User: The target is an Enterobacterales transcriptional regulator, possibly just one domain: MTELNLLQTQADKAAALLKTLSHTQRLMILCVLIDKPGTEAGELTRISGLSASATSQHLARMKSEGLIEGIREARFIRYHIKNEAIFAVVQTLKNIYCPGE

The starting binder is a nanobody, numbered sequentially along its chain: QVQLQESGGGLVQAGGSLRLSCAASGSTSSIYYSGWYRQAPGKEREFVAAIFSTGVTVYADSVKGRFTISRDNAKNTVYLQMNSLKPEDTAVYYCAVITRGRPLRLYWGQGTQVTVSS

Expert: Every structure and outcome here is a computational prediction of the interface, not a measurement.

User: For the first step, true or false: leucine in place of the binder's Phe52, phenylalanine in place of Tyr59 and isoleucine in place of Leu106 would boost affinity.

Expert: False; predicted affinity falls sharply, and no reliable pose emerges. In the starting design, CDR2's Phe52 rests against the target's helical Glu84 and Phe87, and CDR3's Leu106 against its Pro37. Losing the aromatic ring may matter, but the mutations aren't separated.

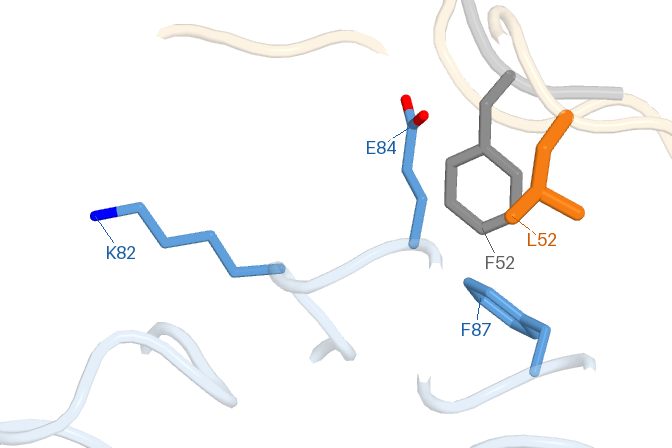
Leucine in place of Phe52, with the old side chain gray, the new one orange, and the target's Lys82, Glu84 and Phe87 blue. Each close-up shows one of several predicted models, with close polar atoms joined by dashes; the discussion ignores those that don't recur across predictions.

User: Tell me plainly whether valine in place of Tyr33, leucine in place of Val58 and lysine in place of Leu104 help or harm.

Expert: They harm predicted binding badly, leaving the pose uncertain. The binder's Tyr33 and Val58 both cover the target's Phe87, while Leu104 meets its Glu69 and His80. Reshaping both patches at once may spoil the fit.

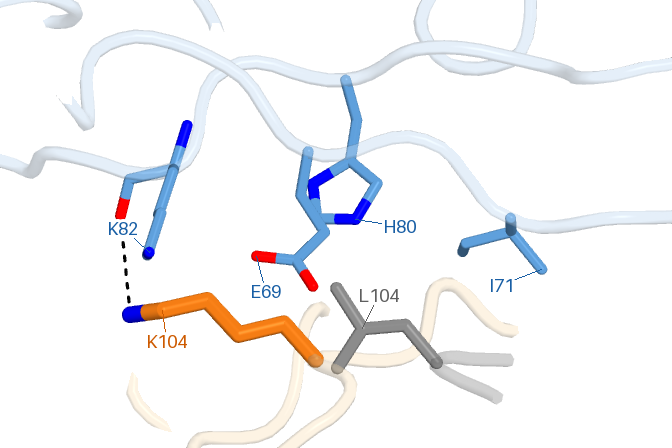
Lysine in place of Leu104, near the target's Glu69, Ile71 and His80.

User: Is the binder improved by valine in place of Ile98?

Expert: It appears not; predicted binding worsens, without a dependable pose. This CDR3 isoleucine leans on His80 in a target strand, and valine, one carbon smaller, probably fills that space less well.

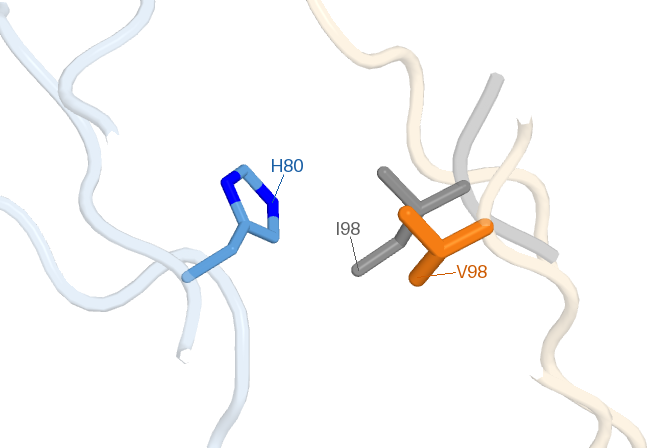
Valine in place of Ile98, beside the target's His80.

User: True or false: tryptophan in place of Tyr33, with lysine in place of both Phe52 and Thr54, would raise affinity.

Expert: False; computed affinity drops steeply, and the model cannot place the binder confidently. Lysines might seem suited to the target's acidic Glu84, but they replace a packing ring and a threonine already hydrogen-bonded to it. Tryptophan could also crowd the target's Phe87.

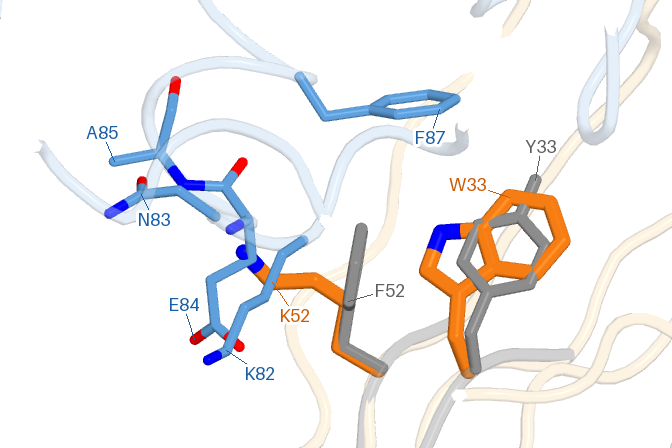
Lysine in place of Phe52 and tryptophan in place of Tyr33, laid onto the earlier pose near the target's Glu84 and Phe87.

User: Does glycine in place of Leu104 help or harm?

Expert: It helps greatly in the prediction, giving the best design so far. Leucine packed against the target's Glu69 and His80. Glycine instead hydrogen-bonds to Glu69 through its backbone, and the binder's neighboring Pro103 settles against the target's Glu69 and Ile71. Removing the side chain probably lets CDR3 approach this strand more closely.

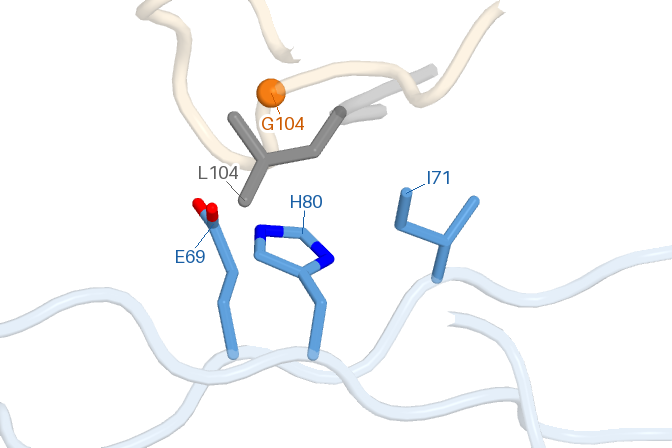
Glycine in place of Leu104, with the target's Glu69, Ile71 and His80.

User: With Gly104 carried forward, is the binder improved by valine in place of Ile98?

Expert: It appears not; predicted binding is much worse, and the pose is again unreliable. Isoleucine's fuller contact with the target's His80 seems to matter with either residue at binder position 104.

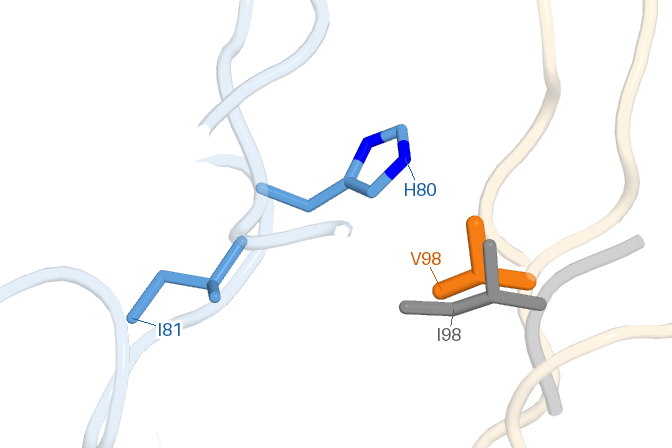
Valine in place of Ile98, near the target's His80 and Ile81.

User: True or false: leucine in place of Val56, valine in place of Ile98 and tyrosine in place of Arg100 would strengthen binding.

Expert: False; predicted affinity goes down. Leu56 packs against the target's Glu84, which valine only grazed, and the binder's Tyr32 gains a hydrogen bond to the target's Lys82 backbone. Position 100 makes no lasting contact either way. Val98 still reaches the target's His80, but its earlier results make it the likeliest culprit.

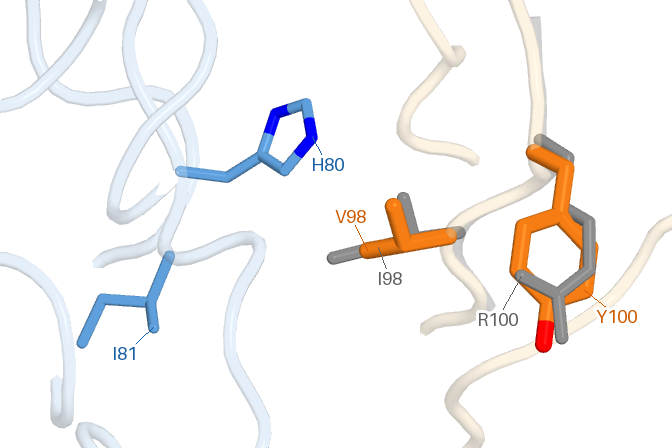
Valine in place of Ile98 and tyrosine in place of Arg100, with the target's His80 and Ile81.

User: Plainly, does serine in place of Thr54 help or harm?

Expert: Neither, really; predicted binding stays level, so threonine remains for now. Serine keeps the hydrogen bond to the target's Glu84 but loses the packing, suggesting that threonine's methyl group adds little.

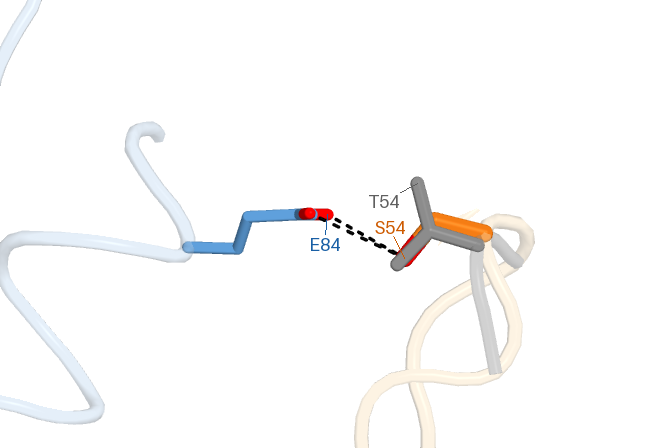
Serine in place of Thr54, beside the target's Glu84.

User: Is the binder improved by alanine in place of Leu106?

Expert: It appears not; modelled binding worsens greatly. Leucine sat against Pro37 in a target loop, which alanine only brushes. The binder's Phe47 also loses its packing on the target's Asp35, and Pro103 on the target's Glu69. New hydrogen bonds from the binder's Tyr32 and Tyr37 apparently cannot replace that nonpolar contact.

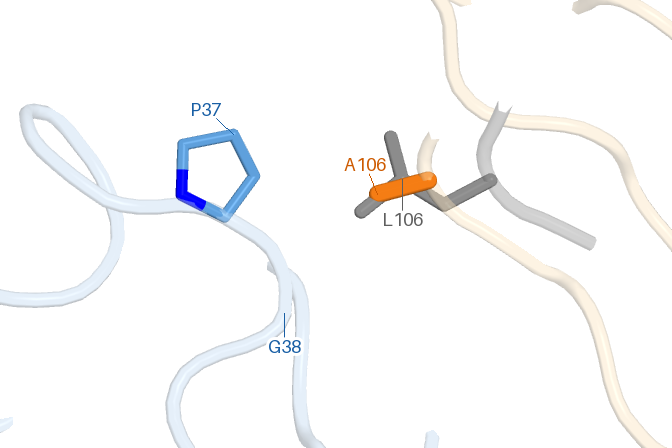
Alanine in place of Leu106, near the target's Pro37 and Gly38.

User: True or false: serine in place of Thr54, leucine in place of Val56 and proline in place of Arg102 would boost affinity.

Expert: True, predicted affinity goes up, and all three join Gly104 in the best design so far. Ser54 keeps the hydrogen bond to the target's Glu84, while the longer Leu56 packs against that residue. Pro102 gives up arginine's faint touch on the target's Glu69, and the binder's Pro103 stops packing on Glu69 and Ile71. Serine alone was neutral, so leucine's reach or proline's stiffening of CDR3 may be responsible, but neither is isolated.

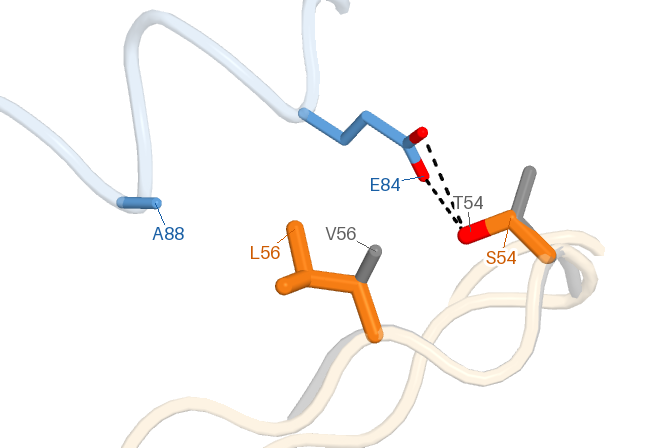
Serine in place of Thr54 and leucine in place of Val56, with the target's Glu84 and Ala88.

User: From that design, do glutamate in place of Tyr32, asparagine in place of Ile98 and isoleucine in place of Leu106 help or harm?

Expert: They harm predicted binding. Glu32 in CDR1 scarcely reaches the target's Lys82, where tyrosine packed. Asn98 trades packing on the target's His80 for a hydrogen bond, and Ile106 contacts both its Pro37 and His80. Despite further new contacts from the binder's Tyr33 and Arg105, the lost packing may count for more.

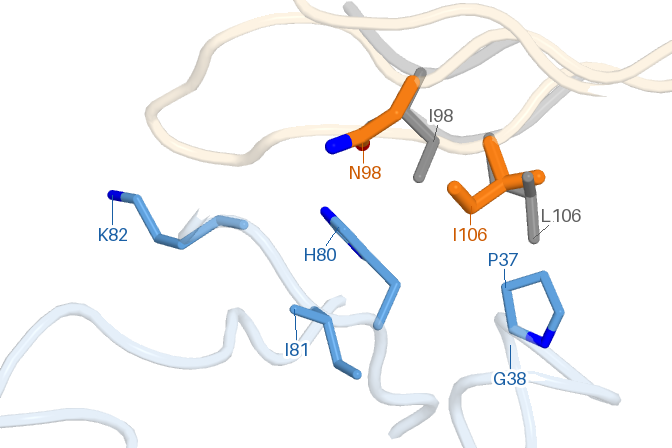
Isoleucine in place of Leu106 and asparagine in place of Ile98, with the target's Pro37, His80 and Lys82.

User: Is the binder improved by proline in place of Tyr32, glutamate in place of Tyr59 and leucine in place of Gly101?

Expert: It appears not; computed binding weakens. Pro32 loses the contact with the target's Lys82, position 59 loses its backbone hydrogen bond to the target's Asn95, and Leu101 merely skims the target's Glu69. Either loss could contribute.

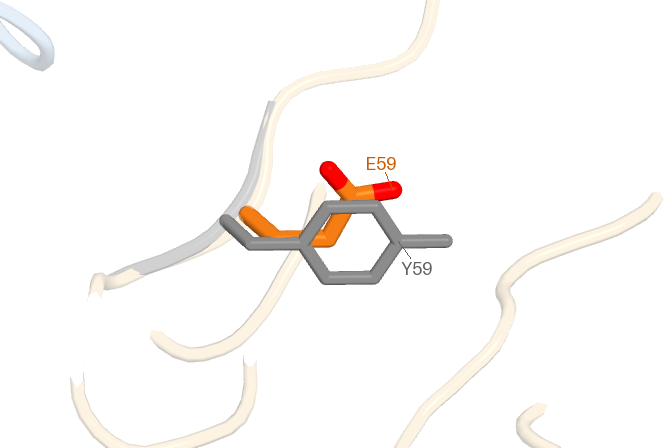
Glutamate in place of Tyr59, with no target residue close enough to draw.

User: True or false: threonine in place of Leu56, phenylalanine in place of Tyr59 and alanine in place of Gly104 would raise affinity.

Expert: False; predicted affinity declines. The shorter Thr56 hardly reaches the target's Glu84, Phe59 lacks the backbone bond to its Asn95, and Ala104 packs on its Glu69 instead of hydrogen-bonding. The binder's Glu44 also stops packing on the target's Lys36. Even a methyl group at 104 may hold the backbone away, though this step doesn't isolate it.

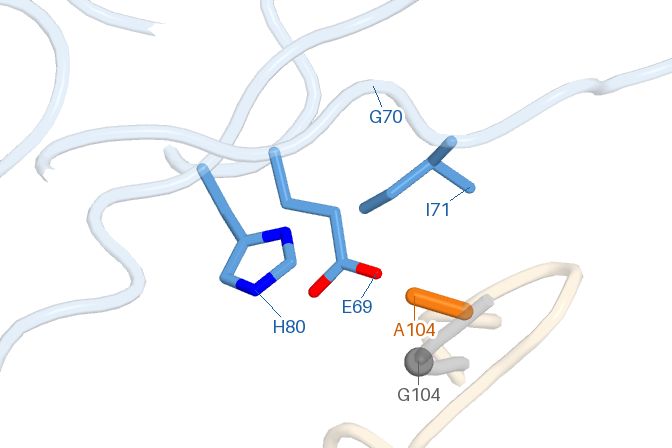
Alanine in place of Gly104, near the target's Glu69, Ile71 and His80.

User: Tell me whether methionine in place of Tyr33, leucine in place of Tyr59 and phenylalanine in place of Arg105 help or harm.

Expert: They harm, by the prediction. Met33 still contacts the target's Phe87, and Phe105 packs on its Ile71, which arginine only grazed. But the backbone bond to the target's Asn95 disappears again, hinting that Tyr59's side chain helps position the binder's main chain.

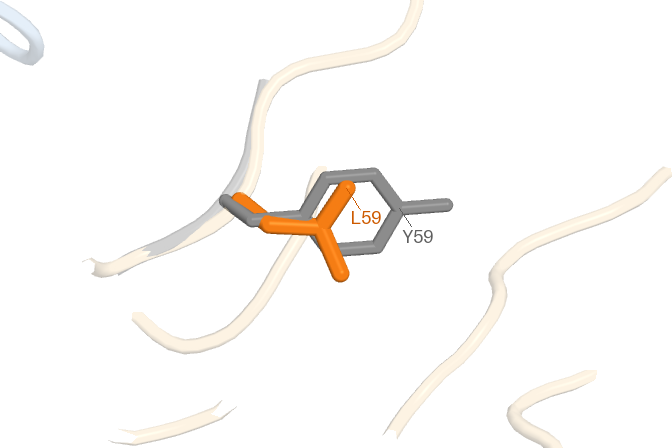
Leucine in place of Tyr59, with no target residue near enough to show.

User: Is the binder improved by aspartate in place of Tyr32, histidine in place of Ser54 and isoleucine in place of Arg105?

Expert: It appears not; predicted binding worsens. His54 preserves the hydrogen bond to the target's Glu84, and the binder's Pro103 regains packing on the target's Ile71, but neither Asp32 nor Ile105 holds a contact. Opposite charge seems a poor substitute for tyrosine's ring against the target's Lys82.

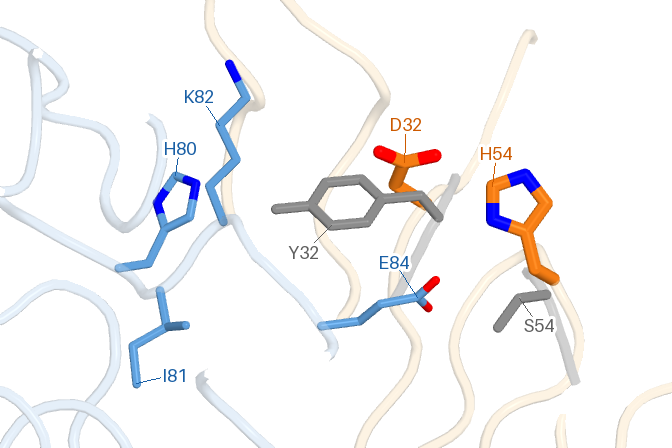
Aspartate in place of Tyr32 and histidine in place of Ser54, with the target's Lys82 and Glu84.

User: True or false: isoleucine in place of Ser54, phenylalanine in place of Leu56 and valine in place of Pro103 would strengthen binding.

Expert: False; predicted affinity plunges, with no trustworthy pose. Isoleucine cannot make serine's hydrogen bond to the target's Glu84, and phenylalanine may crowd the same spot. Pro103 had little contact, though it might shape CDR3.

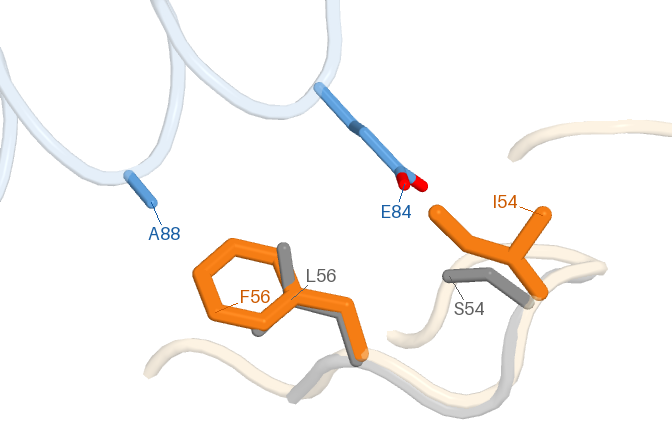
Phenylalanine in place of Leu56 and isoleucine in place of Ser54, laid onto the earlier pose by the target's Glu84 and Ala88.

User: Do histidine in place of Tyr33, tyrosine in place of Phe52 and valine in place of Ile98 help or harm?

Expert: They harm modelled binding severely. All three keep their contacts, while His33 also reaches the target's His80 and Tyr52 hydrogen-bonds to its Ile81 backbone. Elsewhere, though, the binder's Glu44 and Phe47 lose packing on the target's Lys36 and Asp35, and Tyr59 loses its bond to the target's Asn95. The binder may have shifted, and Val98 is again suspect.

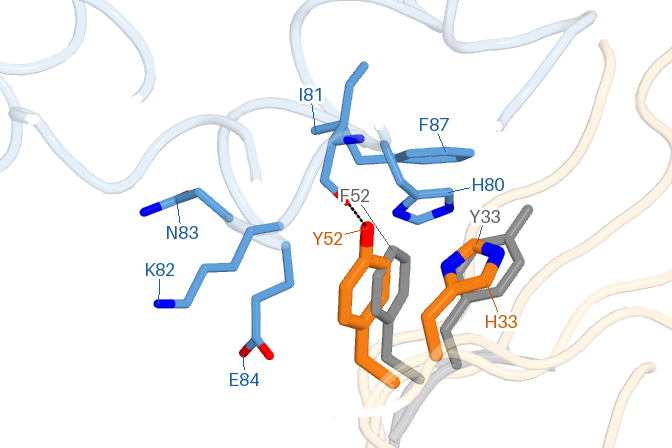
Tyrosine in place of Phe52 and histidine in place of Tyr33, with the target's His80, Ile81, Glu84 and Phe87.

User: Is the binder improved by lysine in place of Phe52 alone?

Expert: It appears not; predicted binding is far weaker, and no convincing pose remains. This isolates position 52: a flexible, charged chain apparently cannot replace the ring lying against the target's Glu84 and Phe87, even with an acid nearby.

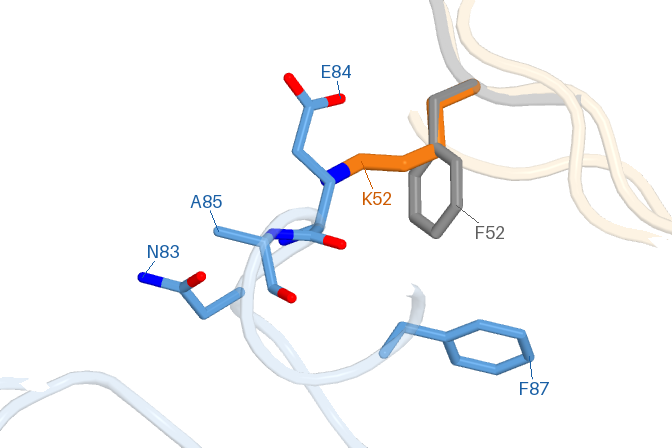
Lysine in place of Phe52, laid onto the earlier pose near the target's Glu84 and Phe87.

User: True or false: glutamine in place of Tyr32, with phenylalanine in place of both Ser54 and Gly104, would boost affinity.

Expert: False; expected affinity falls heavily, and the pose is unresolved. The mutations remove the ring against the target's Lys82 and the hydroxyl bonded to its Glu84, and add bulk where the binder's backbone meets the target's Glu69. Any could contribute.

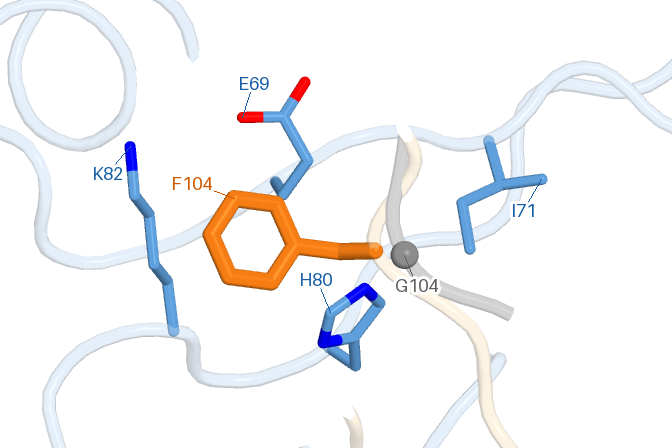
Phenylalanine in place of Gly104, near the target's Glu69, Ile71 and His80.

User: Which design is best overall, and what does this target want?

Expert: The best carries Ser54, Leu56, Pro102 and Gly104. It has a confidently modelled interface and is predicted to bind far better than the start: QVQLQESGGGLVQAGGSLRLSCAASGSTSSIYYSGWYRQAPGKEREFVAAIFSSGLTVYADSVKGRFTISRDNAKNTVYLQMNSLKPEDTAVYYCAVITRGPPGRLYWGQGTQVTVSS

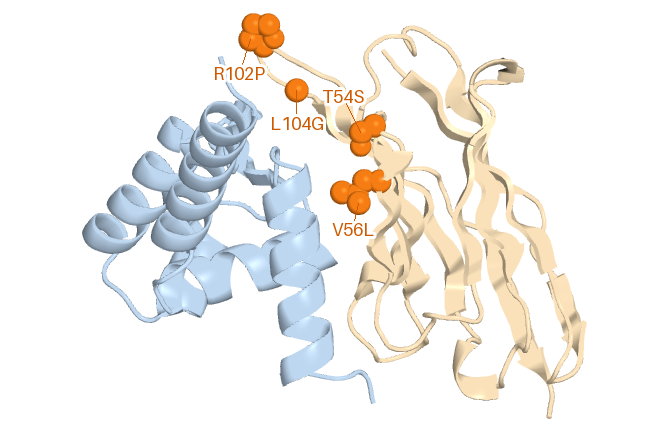
The final complex, with the target pale blue, the binder pale orange and the changed side chains as orange spheres.

The predictions favor nonpolar cover for the target's Phe87, supplied by the binder's Tyr33, Phe47, Ala50, Phe52 and Val58. At the target's Glu84, they favor a small hydroxyl side chain at binder position 54, with leucine at 56 alongside. In CDR3, they favor isoleucine at 98 against the target's His80, leucine at 106 against its Pro37, and glycine at 104 for a backbone bond to its Glu69.

The binder's Tyr32 by the target's Lys82 and Tyr59 by its Asn95 look worth keeping, although both were only changed in combinations. The framework residues Tyr37, Glu44, Phe47 and Trp108 meet the target from Ile34 to Pro37, and Asp61 meets its Asn95, but none was varied.

The predictions argue against shrinking binder residues 98 or 106, putting lysine at 52, adding a side chain at 104, or giving up snug packing for an extra hydrogen bond or a seemingly complementary charge.